# Changing a nanobody against a DUF4843 domain-containing protein

Target, a DUF4843 domain-containing protein from Odoribacteraceae: MKKILYLVIVVILLVRCDKYEMVQYDQGARINFVGDMNWANPGTFKEPYWSDDVELKYSFNFGINKQGEYLRYDTVQVGVKIMGDIANVPRKVALTTKSSEENVVNVLFPDAYYVDADTTSAVFRIVIERPAVRGTECLVELTFDYENSDFEEGLEERQVIELVIQDVVSKESWGVDDRTWEMYKDYFGTYSEAKARYVITQYGEQYGGTSFSGWFRNGYMLAMYYNMLFTDLETYKQACEEDPSKPTFIDENTGEWIEFPSQAK

Starting nanobody (VHH): QVQLVESGGGLVQVGGSLRLSCVVSGSIFDLFVMGWYRQAPGKRREMVADIIDEILAVYAGSVKGRFTISRDNAKKTSYLQMNNVKPEDTGVYYCRLDSRFAYWGQGTQVTVSS

This is the structural model for those sequences.
Amino acid sequence: MKKILYLVIVVILLVRCDKYEMVQYDQGARINFVGDMNWANPGTFKEPYWSDDVELKYSFNFGINKQGEYLRYDTVQVGVKIMGDIANVPRKVALTTKSSEENVVNVLFPDAYYVDADTTSAVFRIVIERPAVRGTECLVELTFDYENSDFEEGLEERQVIELVIQDVVSKESWGVDDRTWEMYKDYFGTYSEAKARYVITQYGEQYGGTSFSGWFRNGYMLAMYYNMLFTDLETYKQACEEDPSKPTFIDENTGEWIEFPSQAK
Amino acid sequence: QVQLVESGGGLVQVGGSLRLSCVVSGSIFDLFVMGWYRQAPGKRREMVADIIDEILAVYAGSVKGRFTISRDNAKKTSYLQMNNVKPEDTGVYYCRLDSRFAYWGQGTQVTVSS
């Protein structure tokens, strides 16, 4: 049986020590990405599974978040595992990126990452800076910088993580369809991405969401927003004149500040 | 009610050093990003440095290598160590906290003189 064969092979290798151990230990340590980006979260962490089902991909949309336009960074946990010898000293890992478009998305690293002494795995945190241009959709390939690492290439299929980074607030991405927007057109006017970003930025934390339907599910809240949107926007525009660090909301359809229907009596 | 209070501003000679501090008080959700911005007279407020969680620091190109941002989470404090200051570093320095919202301090004046 396979278990008995493994036991016999291990025993034979131990008995034939120097030759077999030298051959096994001649291979340098090699490094792989693991597929489970939630490795540090016990409820979602999975042991590395070496199957074709493991997808080394991370997706994040800066446009859909409760902090709205104030969000500037995203952090990502990246798991690695070592093949080969264990070392009694820390070993350096360097990461690098290749982007589909230059200077669209900045991925930022600490000066160094390490696999700790006497360990075979690590979790690194990388930082993704929000793109300067709204409407961005970018593919970034995260890879090892072997020249500046203490490891060699591992399994071919485990050397690249695809980072799909967006900053998009379409009707689809925000979870609103054309019919739903038409139902609320008297409150919001004509749809624009800038209006959606404004609403998320001003109200996302307070009213529980990044989705349009979650925000308007309660008809009671709809009546409150009818008076607030116009008045709050005018107050906000004035605050932007006094504090240039506040995000501005220029309607992509008009090239001017966004507008909501007036509720003036 | 969250408050950010800057201190350590003042007059400094060209090539000199200064250390700014920002203390966060009040009930906050987290200390995600602590940052320093500055505003020269008649100019827009610009980012100087951010320290993102316990991961890394990011600097404006004009201050990289001269300024160092650091944080002490137990004291809810960020620091900006300004070395080899230049006349163009003159301005009001604001601390910023990114948590559930963006919070700003009142600003502290830094004046670089020859």

The site combines strands carrying the target's Tyr73, Thr75, Leu108, Arg125 and Val127 with loops carrying Tyr70, Arg72, Phe109 and Pro110. The binder meets it with all three CDR loops and some framework. Numbering is sequential along each chain, not an antibody scheme.

All structures and shifts in binding here come from computation, not experiment. Each variant changes the binder and is compared with the reference, the best design so far, initially the starting nanobody.

## 1. Leu56Phe, Arg100Lys and Ala102Leu

Problem: In CDR2, Leu56 lies against the target's Leu108, Phe109 and Val127. In CDR3, Arg100 forms a salt bridge with target Glu205, and Ala102 meets target Tyr70. What do these changes do?

Solution: Predicted affinity is about the same, so the reference stays. Phe56 extends to the target's Pro110, Arg125 and Ile126, and Leu102 still meets Tyr70. Lys100 touches Glu205 without the salt bridge. Gains and losses may cancel, or each may matter little.

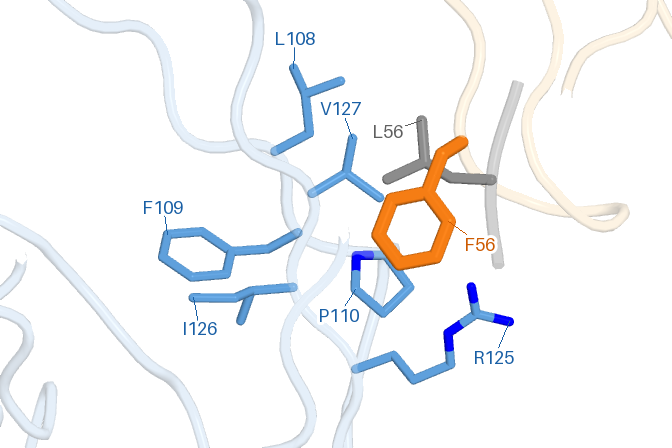
Leu56Phe near target Leu108, Phe109 and Val127, with the old side chain gray, the new one orange and target residues blue. The close-ups each come from a single predicted structure, whose polar contacts are dashed; only those that persist from model to model count as bonds in the text.

## 2. Ile52Val, Leu56Trp and Ala102Leu

Problem: Ile52 of CDR2 rests on the target's Tyr73 and Val127, Leu56 on the patch around Leu108, and Ala102 on Tyr70. How does this combination fare?

Solution: Computed binding goes down sharply, and no reliable pose emerges. Leu102 also appears in the neutral variant 1, so suspicion falls on CDR2. Valine may leave a gap, or tryptophan may crowd its neighbors.

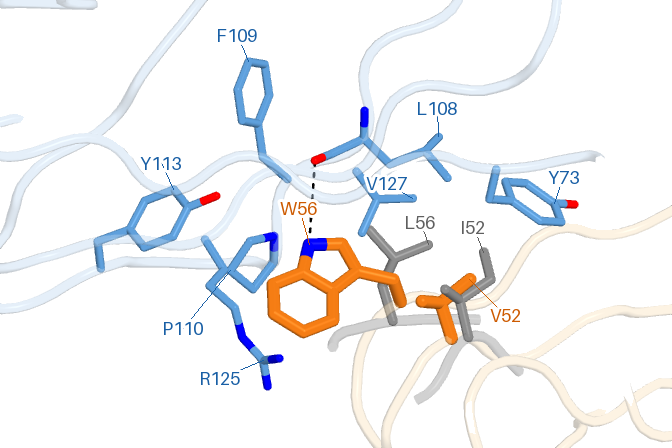
Leu56Trp and Ile52Val near target Tyr73, Leu108 and Val127.

## 3. Val33Ala and Arg100Ser

Problem: Val33 of CDR1 touches the target's Tyr73, while Arg100 pairs with target Glu205. What happens when both shrink?

Solution: The variant is a much poorer predicted binder and cannot be placed with confidence. Alanine may cover the tyrosine ring less well, and serine cannot form a salt bridge, but the two effects are not separated.

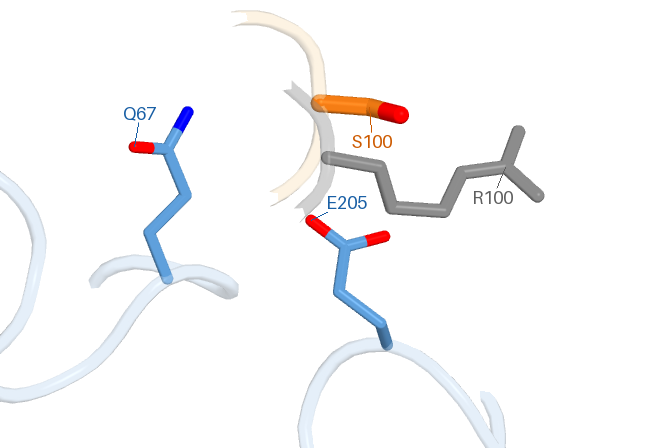
Arg100Ser with target Gln67 and Glu205.

## 4. Asp50Ser and Val58Ile

Problem: In CDR2, Asp50 forms a salt bridge with the target's Arg72 and both hydrogen-bonds to and rests against Tyr73. Val58 grazes target Tyr73 and Leu108. Which way does the prediction move?

Solution: Predicted affinity falls steeply, leaving the pose uncertain. Losing the carboxylate that engages both Arg72 and Tyr73 is the likelier cause, though the larger Ile58 may contribute.

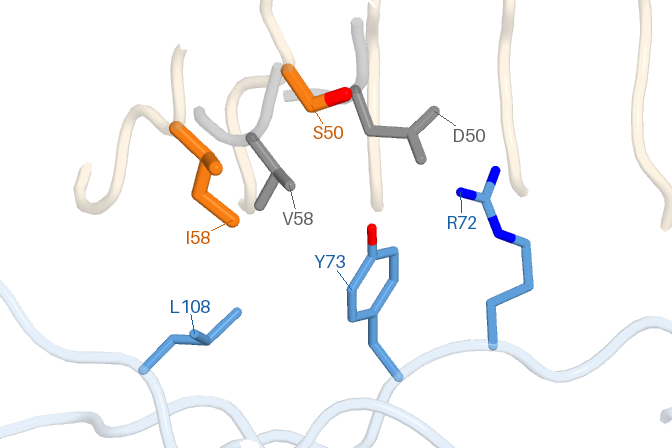
Asp50Ser and Val58Ile with target Arg72, Tyr73 and Leu108.

## 5. Ile55Lys and Asp98Leu

Problem: Ile55 of CDR2 sits among the target's Thr75, Pro110, Arg125 and Val127. Asp98 of CDR3 makes a salt bridge with target Arg72. What follows when one gains a charge and the other loses one?

Solution: The pair is predicted to weaken binding, with no dependable pose. Lysine would bring positive charge near Arg125, and leucine removes a polar partner for Arg72. Either could be responsible.

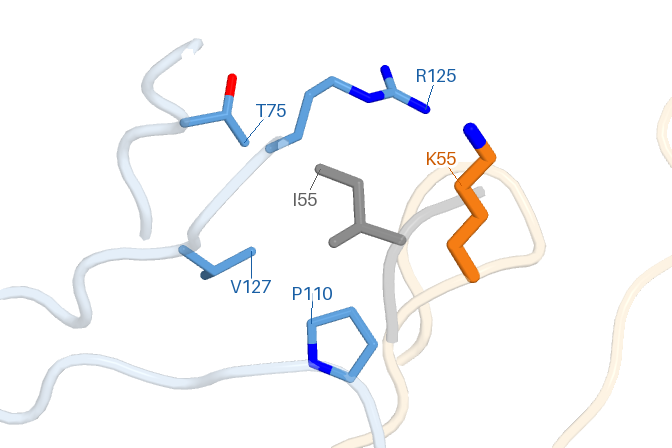
Ile55Lys, overlaid on the reference pose, with target Thr75, Pro110, Arg125 and Val127.

## 6. Leu56Ala, Phe101Gly and Ala102Ile

Problem: Leu56 contacts the target's Leu108, Phe109 and Val127, Phe101 leans on target Glu205, and Ala102 meets target Tyr70. What comes of trimming the first two and enlarging the third?

Solution: Computed binding goes up, and all three changes enter the reference. Ala56 keeps only Leu108, Gly101 has no lasting contact, and Ile102 lies on Tyr70. Binder Val58 settles against Tyr73, while Asp98 loses its salt bridge, Arg96 leaves Arg72 and Arg100 loosens from Glu205. These contacts do not readily explain the gain, and no single change can be credited.

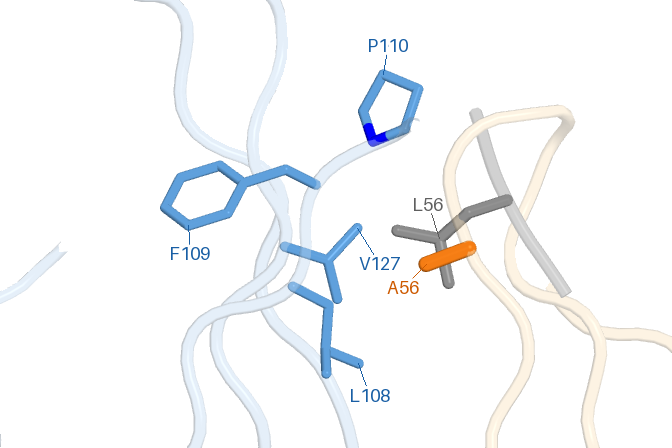
Leu56Ala with target Leu108, Phe109, Pro110 and Val127.

## 7. Ile52Val, Asp98Leu and Arg100Lys

Problem: Ile52 spans the target's Tyr73 and Val127. Asp98 now only brushes target Gln67 and Tyr70, and Arg100 brushes Gln67 and Glu205. How does the new reference take these changes?

Solution: Predicted affinity is far lower, and the binder finds no convincing position. Val52 and Leu98 have each appeared in an earlier setback, so both are suspects, whereas Lys100 was part of a neutral variant.

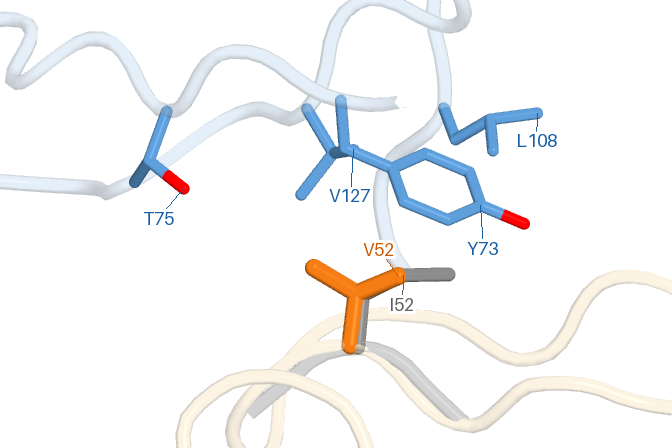
Ile52Val with target Tyr73, Thr75, Leu108 and Val127.

## 8. Phe32Tyr, Val33Ala and Asp53Ala

Problem: Phe32 and Val33 of CDR1 both press on the target's Tyr73, and Asp53 of CDR2 forms a salt bridge with target Arg125. What is the joint effect?

Solution: Computed binding goes down a long way, without a trustworthy pose. Ala53 cannot pair with the arginine, while a smaller residue 33 and an added hydroxyl at 32 may disturb the fit around Tyr73. The blame cannot be divided.

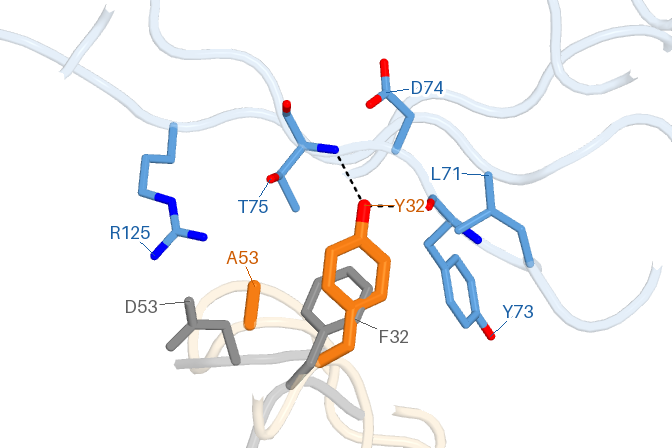
Phe32Tyr and Asp53Ala near target Tyr73, Thr75 and Arg125.

## 9. Phe29Pro and Arg100Ser

Problem: Phe29 of CDR1 has no lasting target contact, and Arg100 only skims the target's Gln67 and Glu205. What do changes at these outlying positions bring?

Solution: Predicted affinity rises, and both changes are carried forward. Pro29 stays off the target and Ser100 just grazes Glu205, but binder Asp98 regains its salt bridge with Arg72, and Arg96 returns to that residue. The benefit may be indirect, through loop shape. Ser100 is tolerated here, which casts suspicion on Val33Ala in variant 3, although the background differs.

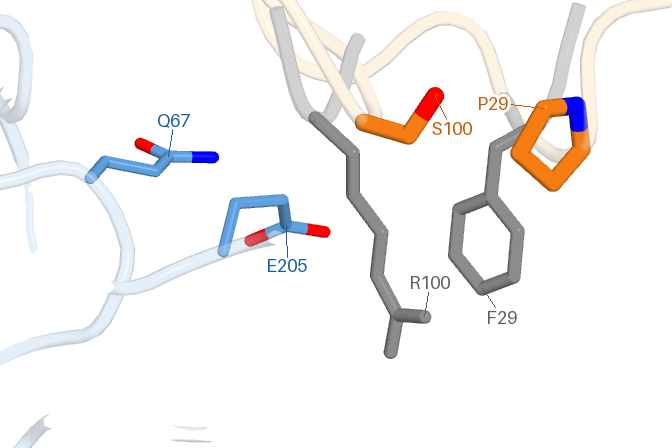
Arg100Ser and Phe29Pro with target Gln67 and Glu205.

## 10. Asp50Thr and Ser100Gln

Problem: Asp50 engages the target's Arg72 and Tyr73, while Ser100 hardly reaches target Glu205. How do two neutral polar replacements compare?

Solution: This is a poorer predicted binder. Gln100 now rests on Glu205, but Thr50 loses the salt bridge and hydrogen bond and scarcely touches Tyr73. As with serine, a hydroxyl seems an inadequate substitute for the carboxylate.

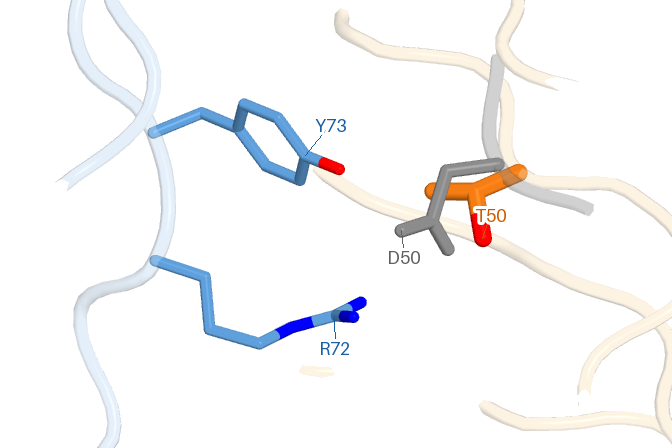
Asp50Thr with target Arg72 and Tyr73.

## 11. Asp53Asn and Ile55Pro

Problem: Asp53 pairs with the target's Arg125, and Ile55 lies on that arginine and on Val127. What happens with an amide and a proline here?

Solution: The changes are predicted to weaken binding greatly, and the pose is unresolved. Asparagine keeps aspartate's shape but lacks its charge, while proline may bend CDR2 and cover less of Val127.

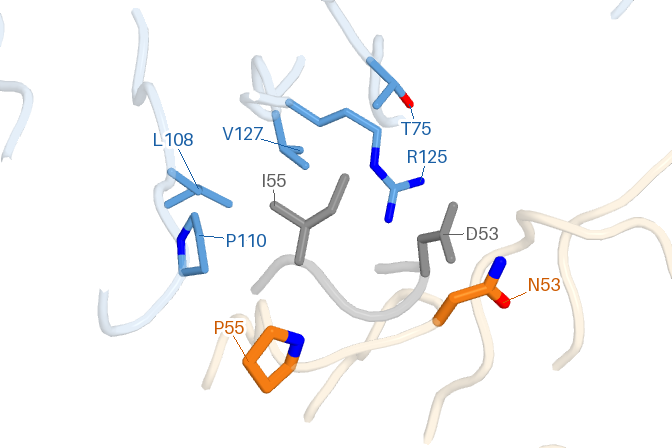
Ile55Pro and Asp53Asn, overlaid on the reference pose, near target Arg125 and Val127.

## 12. Ile55Thr and Arg96Phe

Problem: Ile55 covers the target's Arg125 and Val127. Arg96 of CDR3 lies against target Arg72, with their positive charges close together. How does replacing both turn out?

Solution: Predicted affinity is much lower, with no clear placement. Removing a like charge does not rescue this pair. Threonine offers less nonpolar surface, and Arg96 may help organize the binder's nearby acidic residues.

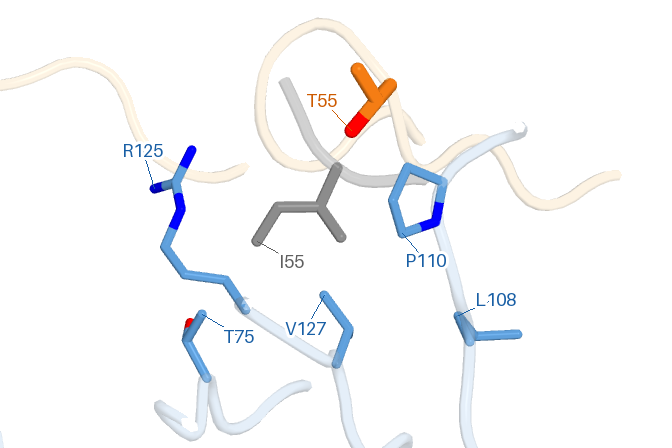
Ile55Thr, overlaid on the reference pose, near target Arg125 and Val127.

## 13. Ile52Tyr, Asp53Gln and Ile55Trp

Problem: Ile52 touches the target's Tyr73 and Val127, Asp53 pairs with Arg125, and Ile55 meets Arg125 and Val127. What does a bulkier CDR2 do?

Solution: Computed binding goes down heavily. Trp55 reaches Leu108, Phe109 and Pro110 but leaves Arg125. Tyr52 keeps Val127 and loses Tyr73, and Gln53 makes no salt bridge. The large rings probably displace the loop, trading central contacts for less useful ones.

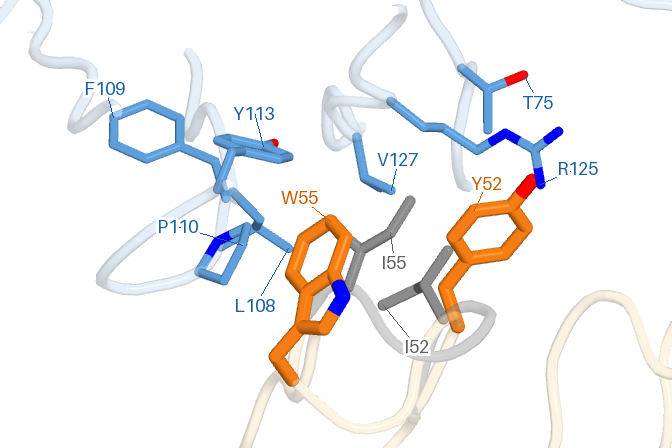
Ile55Trp and Ile52Tyr, with the old binder overlaid on the new pose, near target Leu108, Phe109, Arg125 and Val127.

## 14. Ala57Ile and Asp98Glu

Problem: Ala57 of CDR2 has no regular target contact, and Asp98 forms a salt bridge with the target's Arg72. What results from lengthening both?

Solution: The variant is a better predicted binder and becomes the reference. Ile57 remains off the target. Glu98 gives up the salt bridge, hydrogen-bonds to the backbone of Arg72 and Tyr73, and lies against Leu71 and Tyr73. Binder Arg45 gains a salt bridge with target Asp243, though binder Val58 loses its contacts. Glutamate's longer reach plausibly helps, but an indirect effect of Ile57 cannot be excluded.

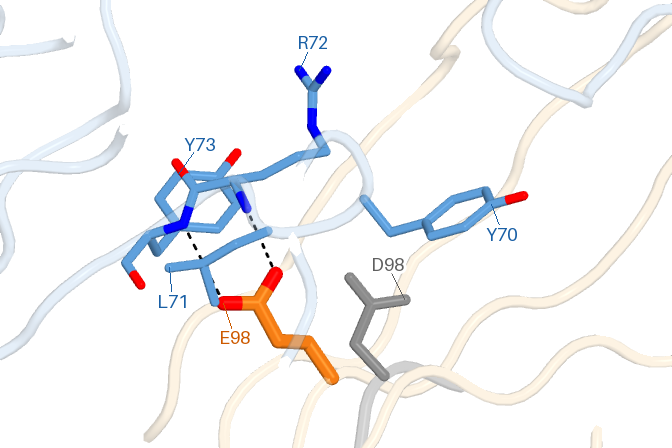
Asp98Glu with target Tyr70, Leu71, Arg72 and Tyr73.

## 15. Phe32Pro and Ile102Val

Problem: Phe32 rests on the target's Tyr73 and Thr75, and Ile102 on Gln67 and Tyr70. What is the effect of smaller side chains?

Solution: Predicted affinity falls markedly. Pro32 leaves both partners and only brushes target Arg125, while Val102 keeps Tyr70 but loses Gln67. Removing the aromatic cover from Tyr73 is probably the greater cost.

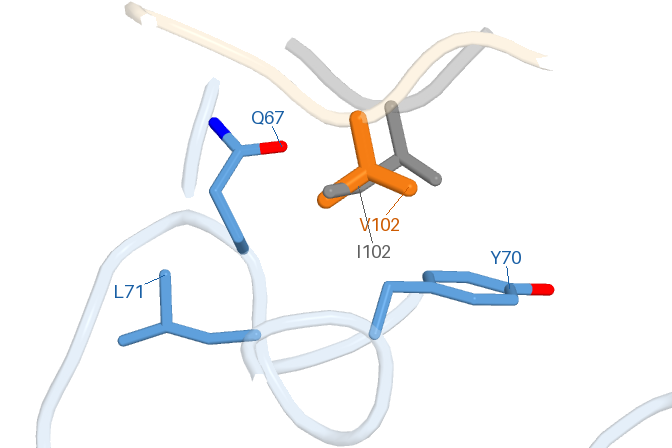
Ile102Val with target Gln67, Tyr70 and Leu71.

## 16. Ile52Leu and Ala56Val

Problem: Ile52 bridges the target's Tyr73 and Val127, and Ala56 touches Leu108. How do these conservative changes fare?

Solution: Predicted affinity is far lower. Leu52 loses Tyr73, and Val56 has no stable contact. Binder Phe32 also leaves Tyr73, and Ile55 leaves Phe109 and Arg125. Altered branching may shift the fit even though both positions stay nonpolar.

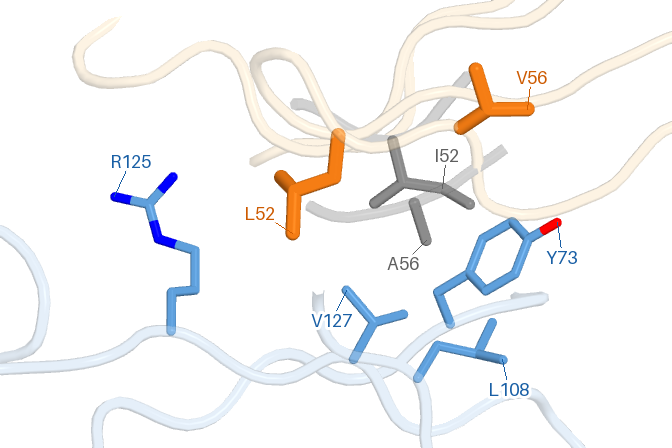
Ile52Leu and Ala56Val with target Tyr73, Leu108, Arg125 and Val127.

## 17. Ala56Val and Glu98Gln

Problem: Ala56 meets the target's Leu108, while Glu98 hydrogen-bonds to the backbone of Arg72 and Tyr73 and lies against Leu71 and Tyr73. What do valine and glutamine do?

Solution: Computed binding goes down, and the reference stands. Val56 spreads onto Phe109, Pro110 and Val127, but binder Ile55 again loses Phe109 and Arg125. Gln98 keeps only the Tyr73 backbone bond, and binder Arg45 loses its salt bridge. The amide may anchor less well, or valine may unsettle its neighbor.

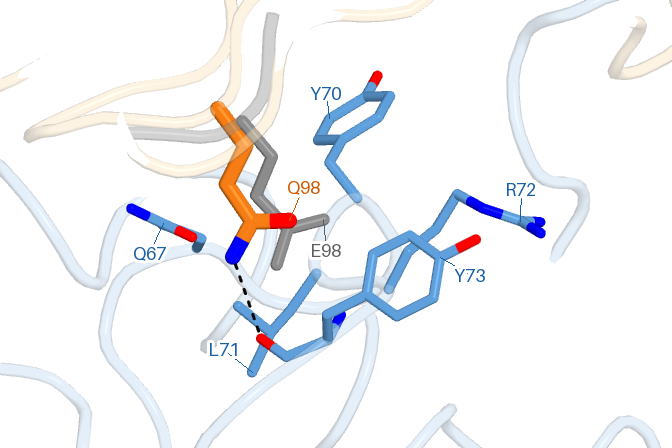
Glu98Gln near target Leu71, Arg72 and Tyr73.

## What this target wants

The best design is variant 14, a far better predicted binder than the start, with a confidently modelled interface. It carries Phe29Pro, Leu56Ala, Ala57Ile, Asp98Glu, Arg100Ser, Phe101Gly and Ala102Ile.

Final sequence: QVQLVESGGGLVQVGGSLRLSCVVSGSIPDLFVMGWYRQAPGKRREMVADIIDEIAIVYAGSVKGRFTISRDNAKKTSYLQMNNVKPEDTGVYYCRLESSGIYWGQGTQVTVSS

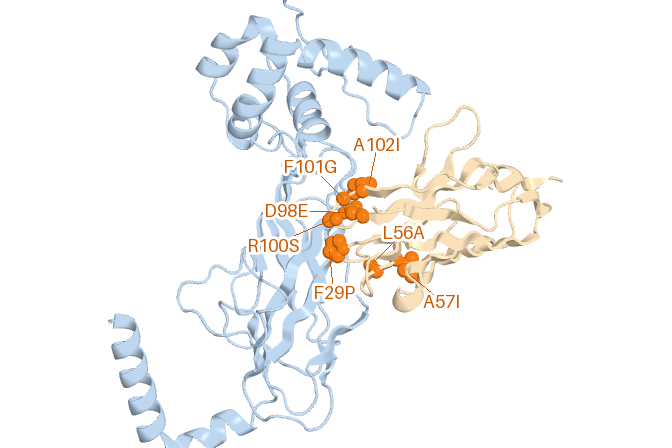
The final complex, with the target pale blue, the binder pale orange and side chains that differ from the start as orange spheres.

The predictions favor a snug nonpolar fit around the target's Tyr73 and Val127, supplied by binder Phe32, Val33, Ile52 and Ile55. They also favor acids facing the target's arginines: Asp50 at Arg72, Asp53 at Arg125, and Glu98 reaching the backbone of Arg72 and Tyr73. Binder Tyr37 and Arg96 also meet Arg72, and Arg45 pairs with target Asp243.

At the edges, the favored binder has a small Ala56 by target Leu108 and a nonpolar Ile102 on target Tyr70. Contact with target Glu205 appears dispensable.

Since changes always come in groups, the cautions are inferences. The predictions argue against neutralizing the three acids, reshaping Ile52 or Ile55, shrinking Phe32 or Val33, and adding bulk to CDR2 merely to touch more of the target.